# Substitutions in a nanobody against a bacterial PqqD family protein

The target is a bacterial PqqD family protein.

Target sequence: MTITSTSIFIPNPACPVREIGEGLVIMAPAGDMTHSLEDIGAFVWSHLDGQHDLEALADAVTAAYDVDRATAESDLKAFLADLLASGLVQAVD

Starting nanobody, numbered sequentially along the chain: QVQLVESGGGLVQAEGSLRLSCLVSGDPGSIDSIGWYRQAPGKQREFVARIAVFDAITYADSVRGRFTISKDNSKKTLYLQMGSLQPEDTAVYYCRLVSENEYWGQGTQVTVSS

Predicted structure:
Amino acid sequence: MTITSTSIFIPNPACPVREIGEGLVIMAPAGDMTHSLEDIGAFVWSHLDGQHDLEALADAVTAAYDVDRATAESDLKAFLADLLASGLVQAVD
Amino acid sequence: QVQLVESGGGLVQAEGSLRLSCLVSGDPGSIDSIGWYRQAPGKQREFVARIAVFDAITYADSVRGRFTISKDNSKKTLYLQMGSLQPEDTAVYYCRLVSENEYWGQGTQVTVSS
């Protein structure tokens, strides 16, 4: 699996999403797992709108959180890879 | 080197509670995820719960609402708070850490009597 600076993802519409408190709960497509996102994870999820590639997501994260760019990019790649492997997001373009 | 040591297992009655701990020693580097798996005798090892990057949390449907995963970075310890335990939760519970490498603990036995 390869996620590059130009990769763009959107939520998988087959996954039910429910807001709980200030976070999100997302059901896997097969219904066998439940995913919870809060803080930075929920923030990044809200930016998966078909308009943000990895560079744009890193811009948003570093503007909103006290984290250096290299760390943000590495963590975003790992995060998106996990979401993709879990079936929660799908690639566009 | 990196080692994972589970503790907190034991014998408990149905509807009871246990808290498992997993102590991480050594420096695993950048952690992609840390979590729990379990294996009952004669069955395949199955996923229970994990905490991944950005503290994203995943639960298997079979434990959702009954188990809570958490961590304390200052103590380098992962926890699994298990409530409403049933006999089918009986298994050896393993801690798993994924970074550049994959690490497993030795396991801790949880036995739930009816």
């Amino acid at each position: 699996m390869t996620i590059t600076s130009t990769s763009i993802f959107i939520p998988n519409p087959a996954c039910p999403v429910r807001e709980i408190g200030e976070g999100l709960v997302i059901m896997a497509p097969a219904g066998d797992m439940t995913h919870s996102l809060e803080d930075i994870g929920a923030f990044v999820w809200s930016h998966l709108d078909g308009q943000h590639d990895l560079e744009a997501l890193a811009d948003a994260v570093t503007a909103a959180y006290d984290v250096d760019r290299a760390t943000a990019e590495s963590d975003l790649k790992a995060f998106l890879a996990d979401l993709l492997a879990s079936g929660l997001v799908q690639a566009v373009d | 080197q990196v080692q994972l040591v589970e503790s907190g297992g034991g014998l408990v009655q149905a509807e009871g509670s246990l808290r498992l701990s997993c102590l991480v020693s050594g420096d695993p580097g950048s952690i992609d995820s840390i979590g729990w798996y379990r294996q009952a005798p004669g069955k395949q090892r199955e996923f229970v719960a994990r905490i991944a990057v950005f503290d994203a949390i995943t639960y298997a449907d079979s434990v959702r609402g009954r188990f809570t995963i958490s961590k304390d970075n200052s103590k380098k310890t992962l926890y699994l708070q298990m409530g409403s335990l049933q006999p089918e939760d009986t298994a050896v519970y393993y801690c798993r850490l994924v970074s550049e490498n994959e690490y497993w603990g030795q396991g801790t036995q949880v036995t739930v009597s009816s």

All structures and binding outcomes here are computed, and none has been measured.

## Step 1: D55S/T58A

D55S/T58A is predicted to reduce affinity relative to the starting design, our first reference. In the binder's CDR2, position 55 only grazes target Ser36 either way. Thr58 rests against target Met33 and hydrogen-bonds to His35, whereas alanine keeps only a nonpolar contact with His35. That loss is a plausible cause, though the paired substitutions cannot be separated.

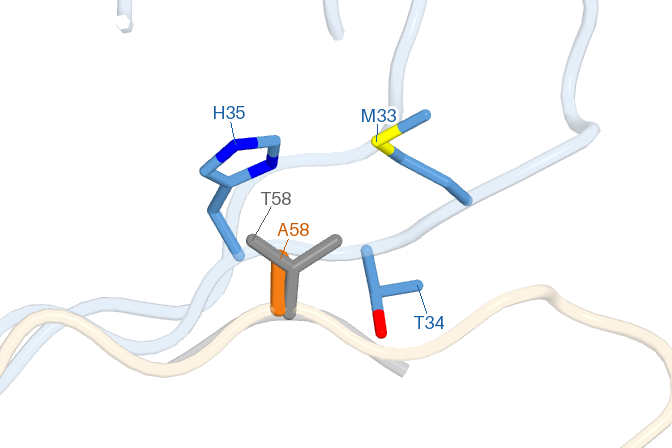
T58A beside target Met33, Thr34 and His35, with the old side chain gray, the new one orange and target residues blue. Dashes in these pictures mark polar contacts in a single prediction; the text goes by what most predictions agree on, which may be fewer bonds.

## Step 2: F54N

If F54N is applied, predicted binding falls sharply. Phe54 in CDR2 nestles among the target's helical residues Ile40, Gly41, Asp75, Leu76 and Phe79. With asparagine, no reliable complex emerges, suggesting that a small polar group cannot fill this largely hydrophobic pocket.

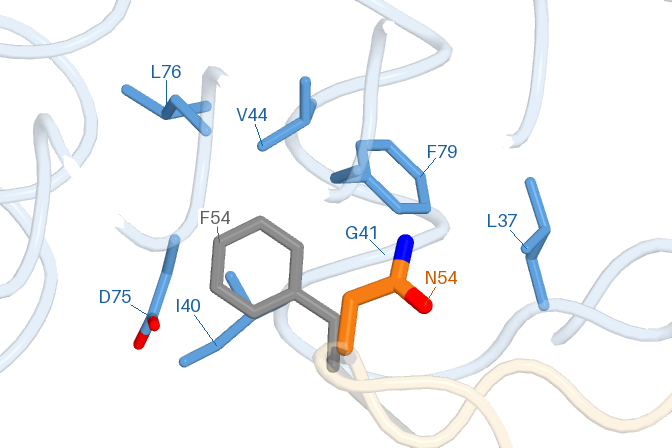
F54N laid onto the earlier pose, near target Ile40, Leu76 and Phe79.

## Step 3: F54P

With F54P in place, modelled binding is far weaker than for the reference, and again the binder finds no convincing position. Proline is nonpolar, but it lacks phenylalanine's reach and constrains the backbone, either of which could matter.

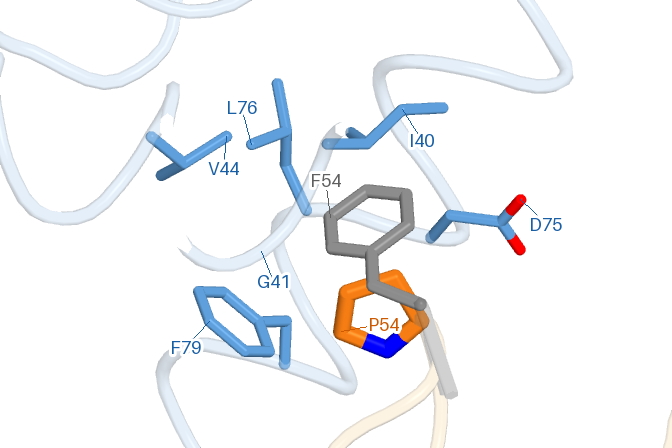
F54P superimposed on the earlier pose, near target Ile40, Gly41 and Phe79.

## Step 4: F54Y

According to the model, F54Y increases binding. Tyrosine keeps the aromatic ring and touches the same target residues as phenylalanine. No hydrogen bond appears for its hydroxyl, so the contacts leave the gain unexplained. This variant becomes the reference.

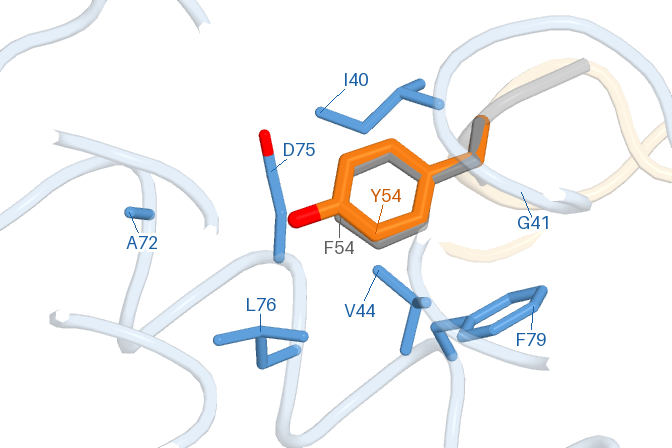
F54Y among target Ile40, Gly41, Asp75, Leu76 and Phe79.

## Step 5: I57L

I57L leaves predicted affinity about the same. Both residues at this CDR2 position hydrogen-bond to target Ser36 backbone to backbone, which needs no particular side chain. The reference keeps isoleucine.

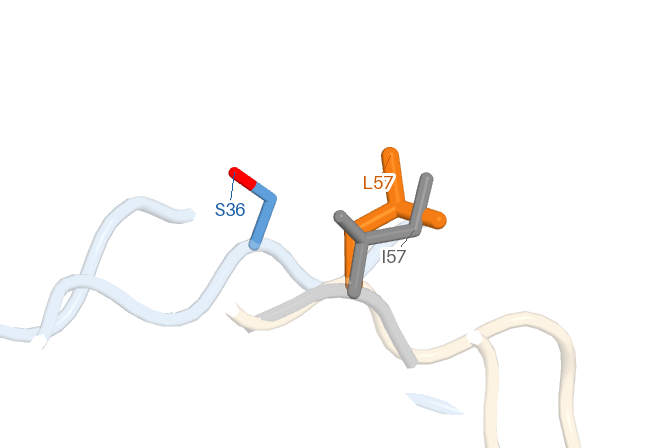
I57L beside target Ser36.

## Step 6: R50M

R50M is predicted to be roughly neutral. Arg50 in CDR2 forms a salt bridge with target Asp82 and a hydrogen bond with Ser86, while methionine makes no lasting contact. These polar interactions apparently add little overall, perhaps because forming them means shedding bound water. Arginine stays.

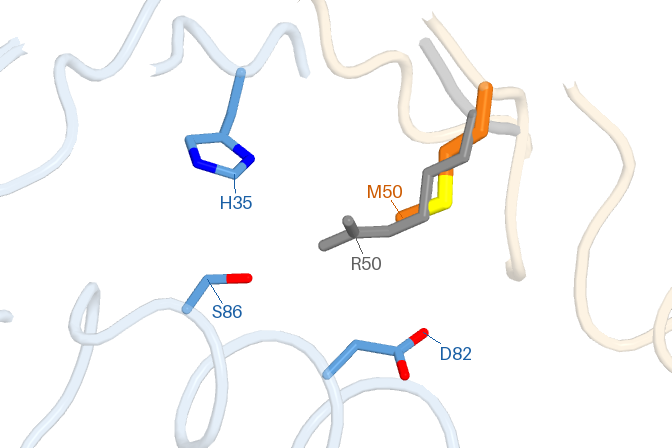
R50M near target His35, Asp82 and Ser86.

## Step 7: R50Y

If R50Y is applied, computed binding goes down. Tyrosine replaces the salt bridge with a hydrogen bond and close contact to target Asp82, and also bonds to Ser86. Since methionine is tolerated, lost charge alone is an unlikely explanation. A rigid ring may fit less easily than a flexible chain.

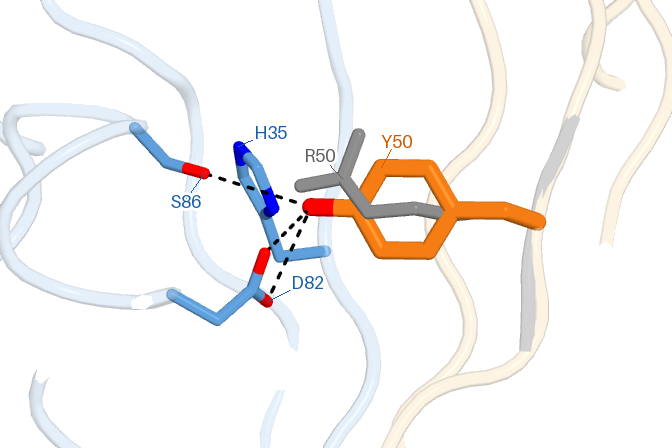
R50Y near target His35, Asp82 and Ser86.

## Step 8: V53W

With V53W in place, expected binding is much weaker than for the reference. Val53 in CDR2 lies against Asp75, Ala78 and Phe79 on a target helix. The tryptophan variant has no dependable bound arrangement, probably because the indole is too large for this space.

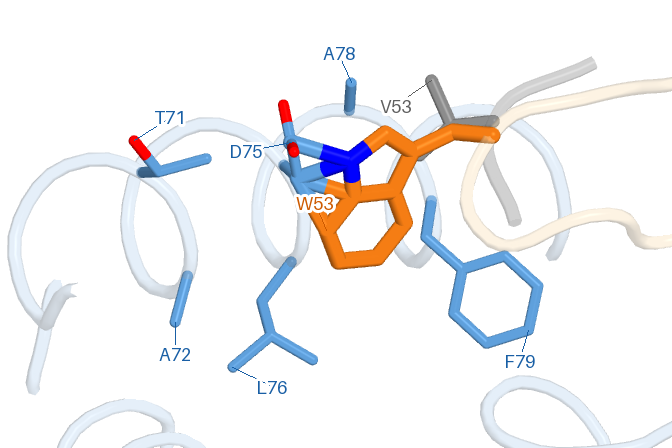
V53W near target Asp75, Ala78 and Phe79.

## Step 9: A52L

The model indicates that A52L decreases binding. Ala52 in CDR2 only brushes target Asp82, while leucine presses against both Asp82 and Phe79. Meanwhile, binder Val53 loses target Asp75 and binder Asp32 settles against target Ala78. The added bulk may shift the loop, so more contact need not mean a better fit.

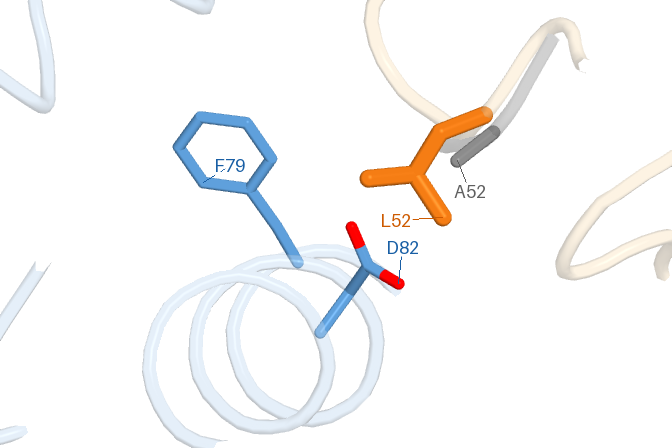
A52L beside target Phe79 and Asp82.

## Step 10: Y54W

Introduced into the binder, Y54W compromises predicted affinity. Tryptophan retains tyrosine's partners and also reaches target Val44, so no lost contact explains the decline. The pocket may simply suit a single ring better.

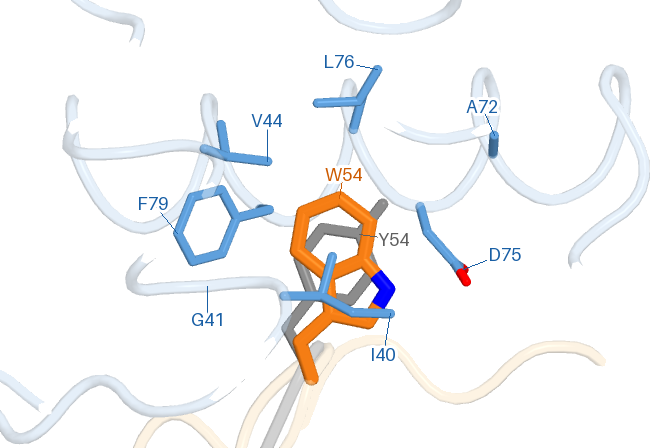
Y54W among target Ile40, Val44, Leu76 and Phe79.

## Step 11: I57N

I57N is predicted to reduce affinity. The backbone bond to target Ser36 survives, but binder Val53 loses contact with target Phe79. Any effect therefore seems indirect, perhaps through the seating of CDR2.

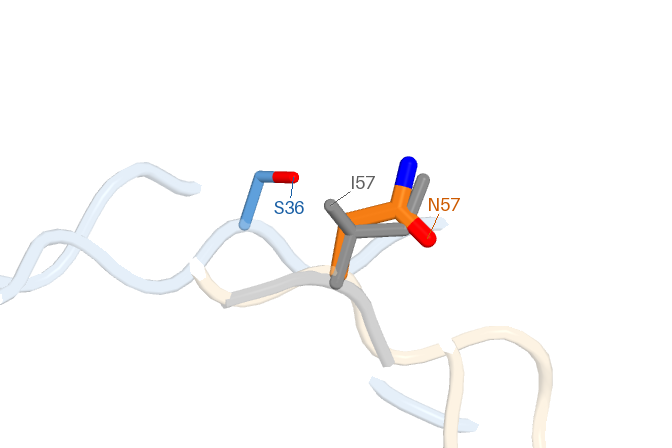
I57N beside target Ser36.

## Step 12: D32M/V53D

If D32M/V53D is applied, modelled binding drops steeply. Binder position 32, in CDR1, skims target Ala78 before and after. Asp53 keeps valine's contacts with target Ala78 and Phe79 but brings a negative charge close to Asp75. Repulsion is the likely problem, although neither substitution is tested alone.

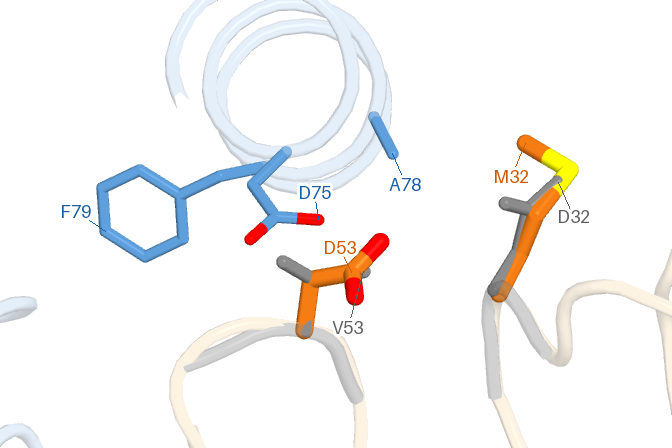
V53D and D32M with target Asp75, Ala78 and Phe79.

## Step 13: D32L/Y54F

With D32L/Y54F in place, predicted binding is weaker than for the reference. Binder Leu32, like aspartate, scarcely reaches target Ala78. Phe54 keeps tyrosine's partners, while binder Val53 loses target Phe79. The result agrees with step 4, but leucine's share in it is unknown.

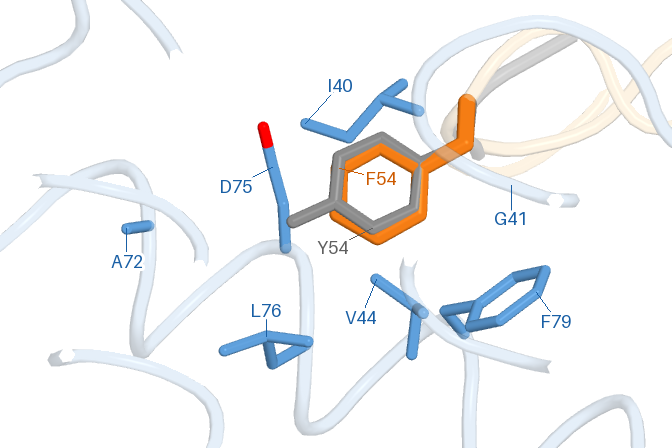
Y54F among target Ile40, Gly41, Leu76 and Phe79.

## Step 14: A56L

According to the model, A56L increases binding. Ala56 in CDR2 makes only glancing contact with target Ser36, Leu37 and Phe79. Leucine extends to lie against Leu37, Asp82 and Leu83, plausibly covering hydrophobic surface between the target's strand and helix.

Elsewhere in the binder, Tyr54 gains target Val44, Arg50 loses its bond to Ser86, and Val53 loses Phe79. That last loss also occurs in steps 11 and 13, so it is evidently not decisive by itself. Leu56 joins Tyr54 in the new reference.

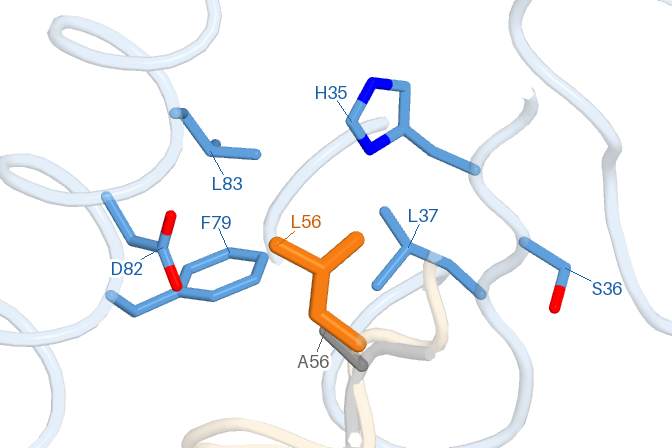
A56L near target Leu37, Phe79, Asp82 and Leu83.

## Step 15: S30Y/D32L

S30Y/D32L improves predicted affinity. Ser30 in CDR1 has no persistent partner, whereas tyrosine hydrogen-bonds to target Asp75 and leans on Ala78. Binder Leu32 remains at the fringe of Ala78, and binder Leu56 loses target Asp82. Tyrosine's new contacts offer an explanation, but removing binder Asp32 near an acidic helix could also help. Both substitutions enter the reference.

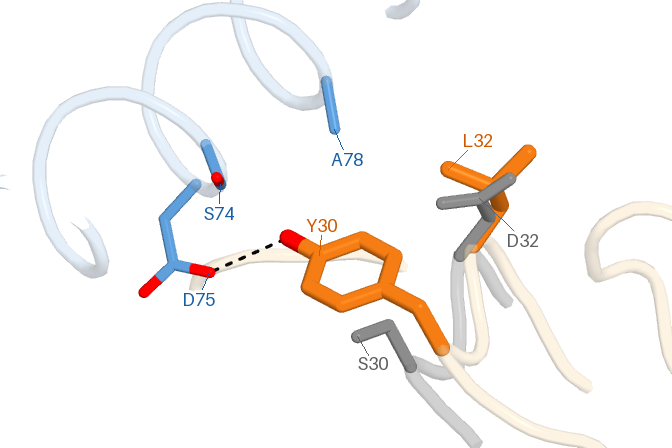
S30Y and D32L with target Ser74, Asp75 and Ala78.

## Step 16: Y54R/L56E

Y54R/L56E is predicted to reduce affinity greatly, leaving no credible bound structure. The binder's pocket-filling ring and its leucine against target Leu37 both become charged residues. Burying charge on these nonpolar surfaces is probably costly, though the damage cannot be apportioned.

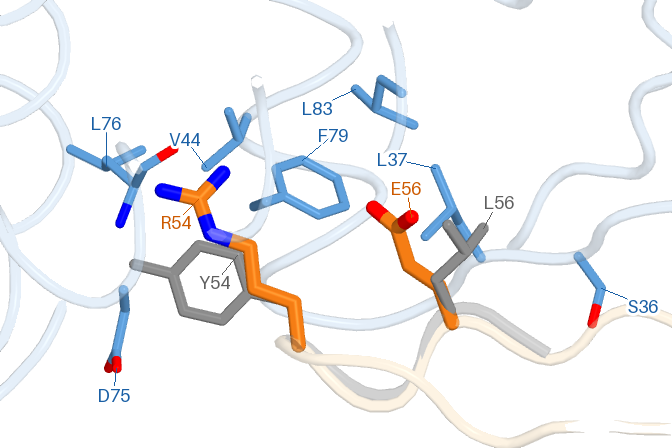
Y54R and L56E laid onto the earlier pose, near target Leu37, Val44, Leu76 and Phe79.

## Step 17: Y54F

If Y54F is applied alone, computed binding stays about level. Both rings touch the same target residues, including Val44. Tyrosine's earlier advantage thus seems to depend on the surrounding sequence. The reference keeps Tyr54.

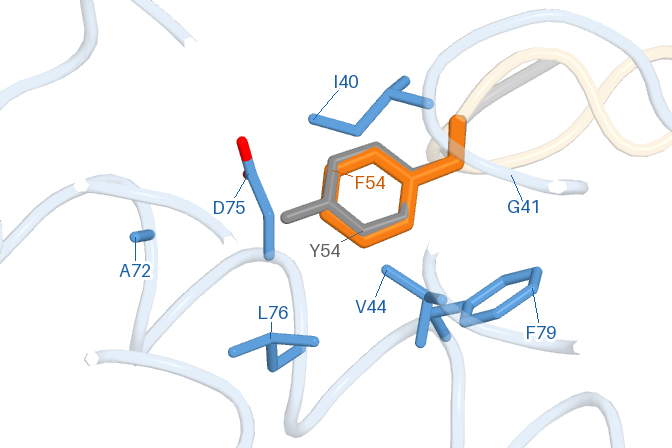
Y54F among target Ile40, Val44, Leu76 and Phe79.

## Step 18: I57N

With I57N in place, modelled binding is about the same as for the reference, and the backbone bond to target Ser36 persists. Unlike in step 11, asparagine is tolerated, perhaps because the added contacts now steady the binder. Isoleucine is retained.

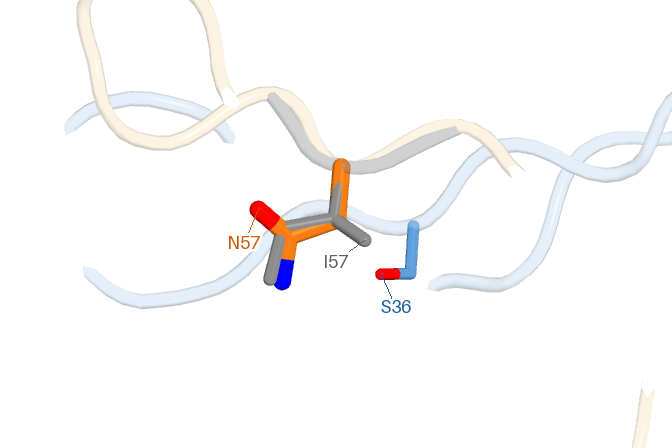
I57N beside target Ser36.

## The final design

The best design is the reference from step 15. It carries S30Y/D32L/F54Y/A56L, has a confidently modelled interface, and is predicted to bind far better than the starting nanobody.

Final sequence: QVQLVESGGGLVQAEGSLRLSCLVSGDPGYILSIGWYRQAPGKQREFVARIAVYDLITYADSVRGRFTISKDNSKKTLYLQMGSLQPEDTAVYYCRLVSENEYWGQGTQVTVSS

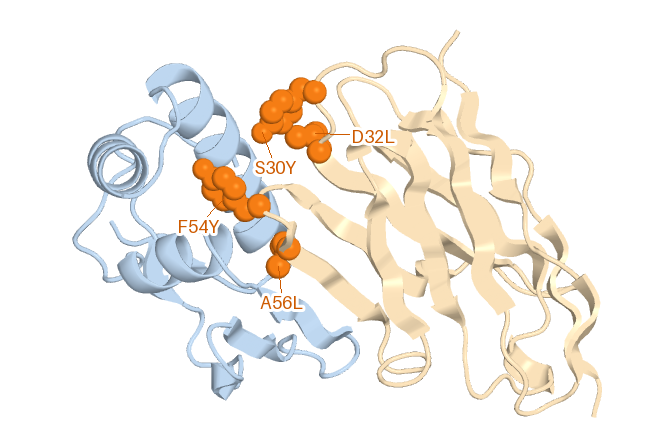
The final complex, with the target pale blue, the binder pale orange and side chains that differ from the start as orange spheres.

## What this target wants from a binder

The predictions favor a single aromatic ring, tyrosine or phenylalanine, at binder position 54, in the pocket lined by target Ile40, Gly41, Val44, Asp75, Leu76 and Phe79. Around it, they favor small Ala52, compact Val53 and hydrophobic Leu56, the last against target Leu37. In CDR1, Tyr30 and Leu32 are favored as a pair, with tyrosine reaching target Asp75 and Ala78.

The target's strand and adjoining loop carry much of the remaining interface. Binder Ile57, Tyr59 and Asp61 make backbone bonds to target Ser36, Thr34 and Asp32, respectively. Binder Thr58 bonds to target His35 and appears worth keeping, while framework residues Phe47 and Arg64 meet target Met33 and Thr34. Binder position 57 accepts leucine and, in one background, asparagine. Position 50 accepts arginine or methionine, so its salt bridge looks optional.

The predictions disfavor extra bulk at binder positions 52 and 53, tyrosine at 50, and asparagine, proline or tryptophan at 54. From paired substitutions, they also caution against an acid at 53, close to target Asp75, and against charging positions 54 and 56 together.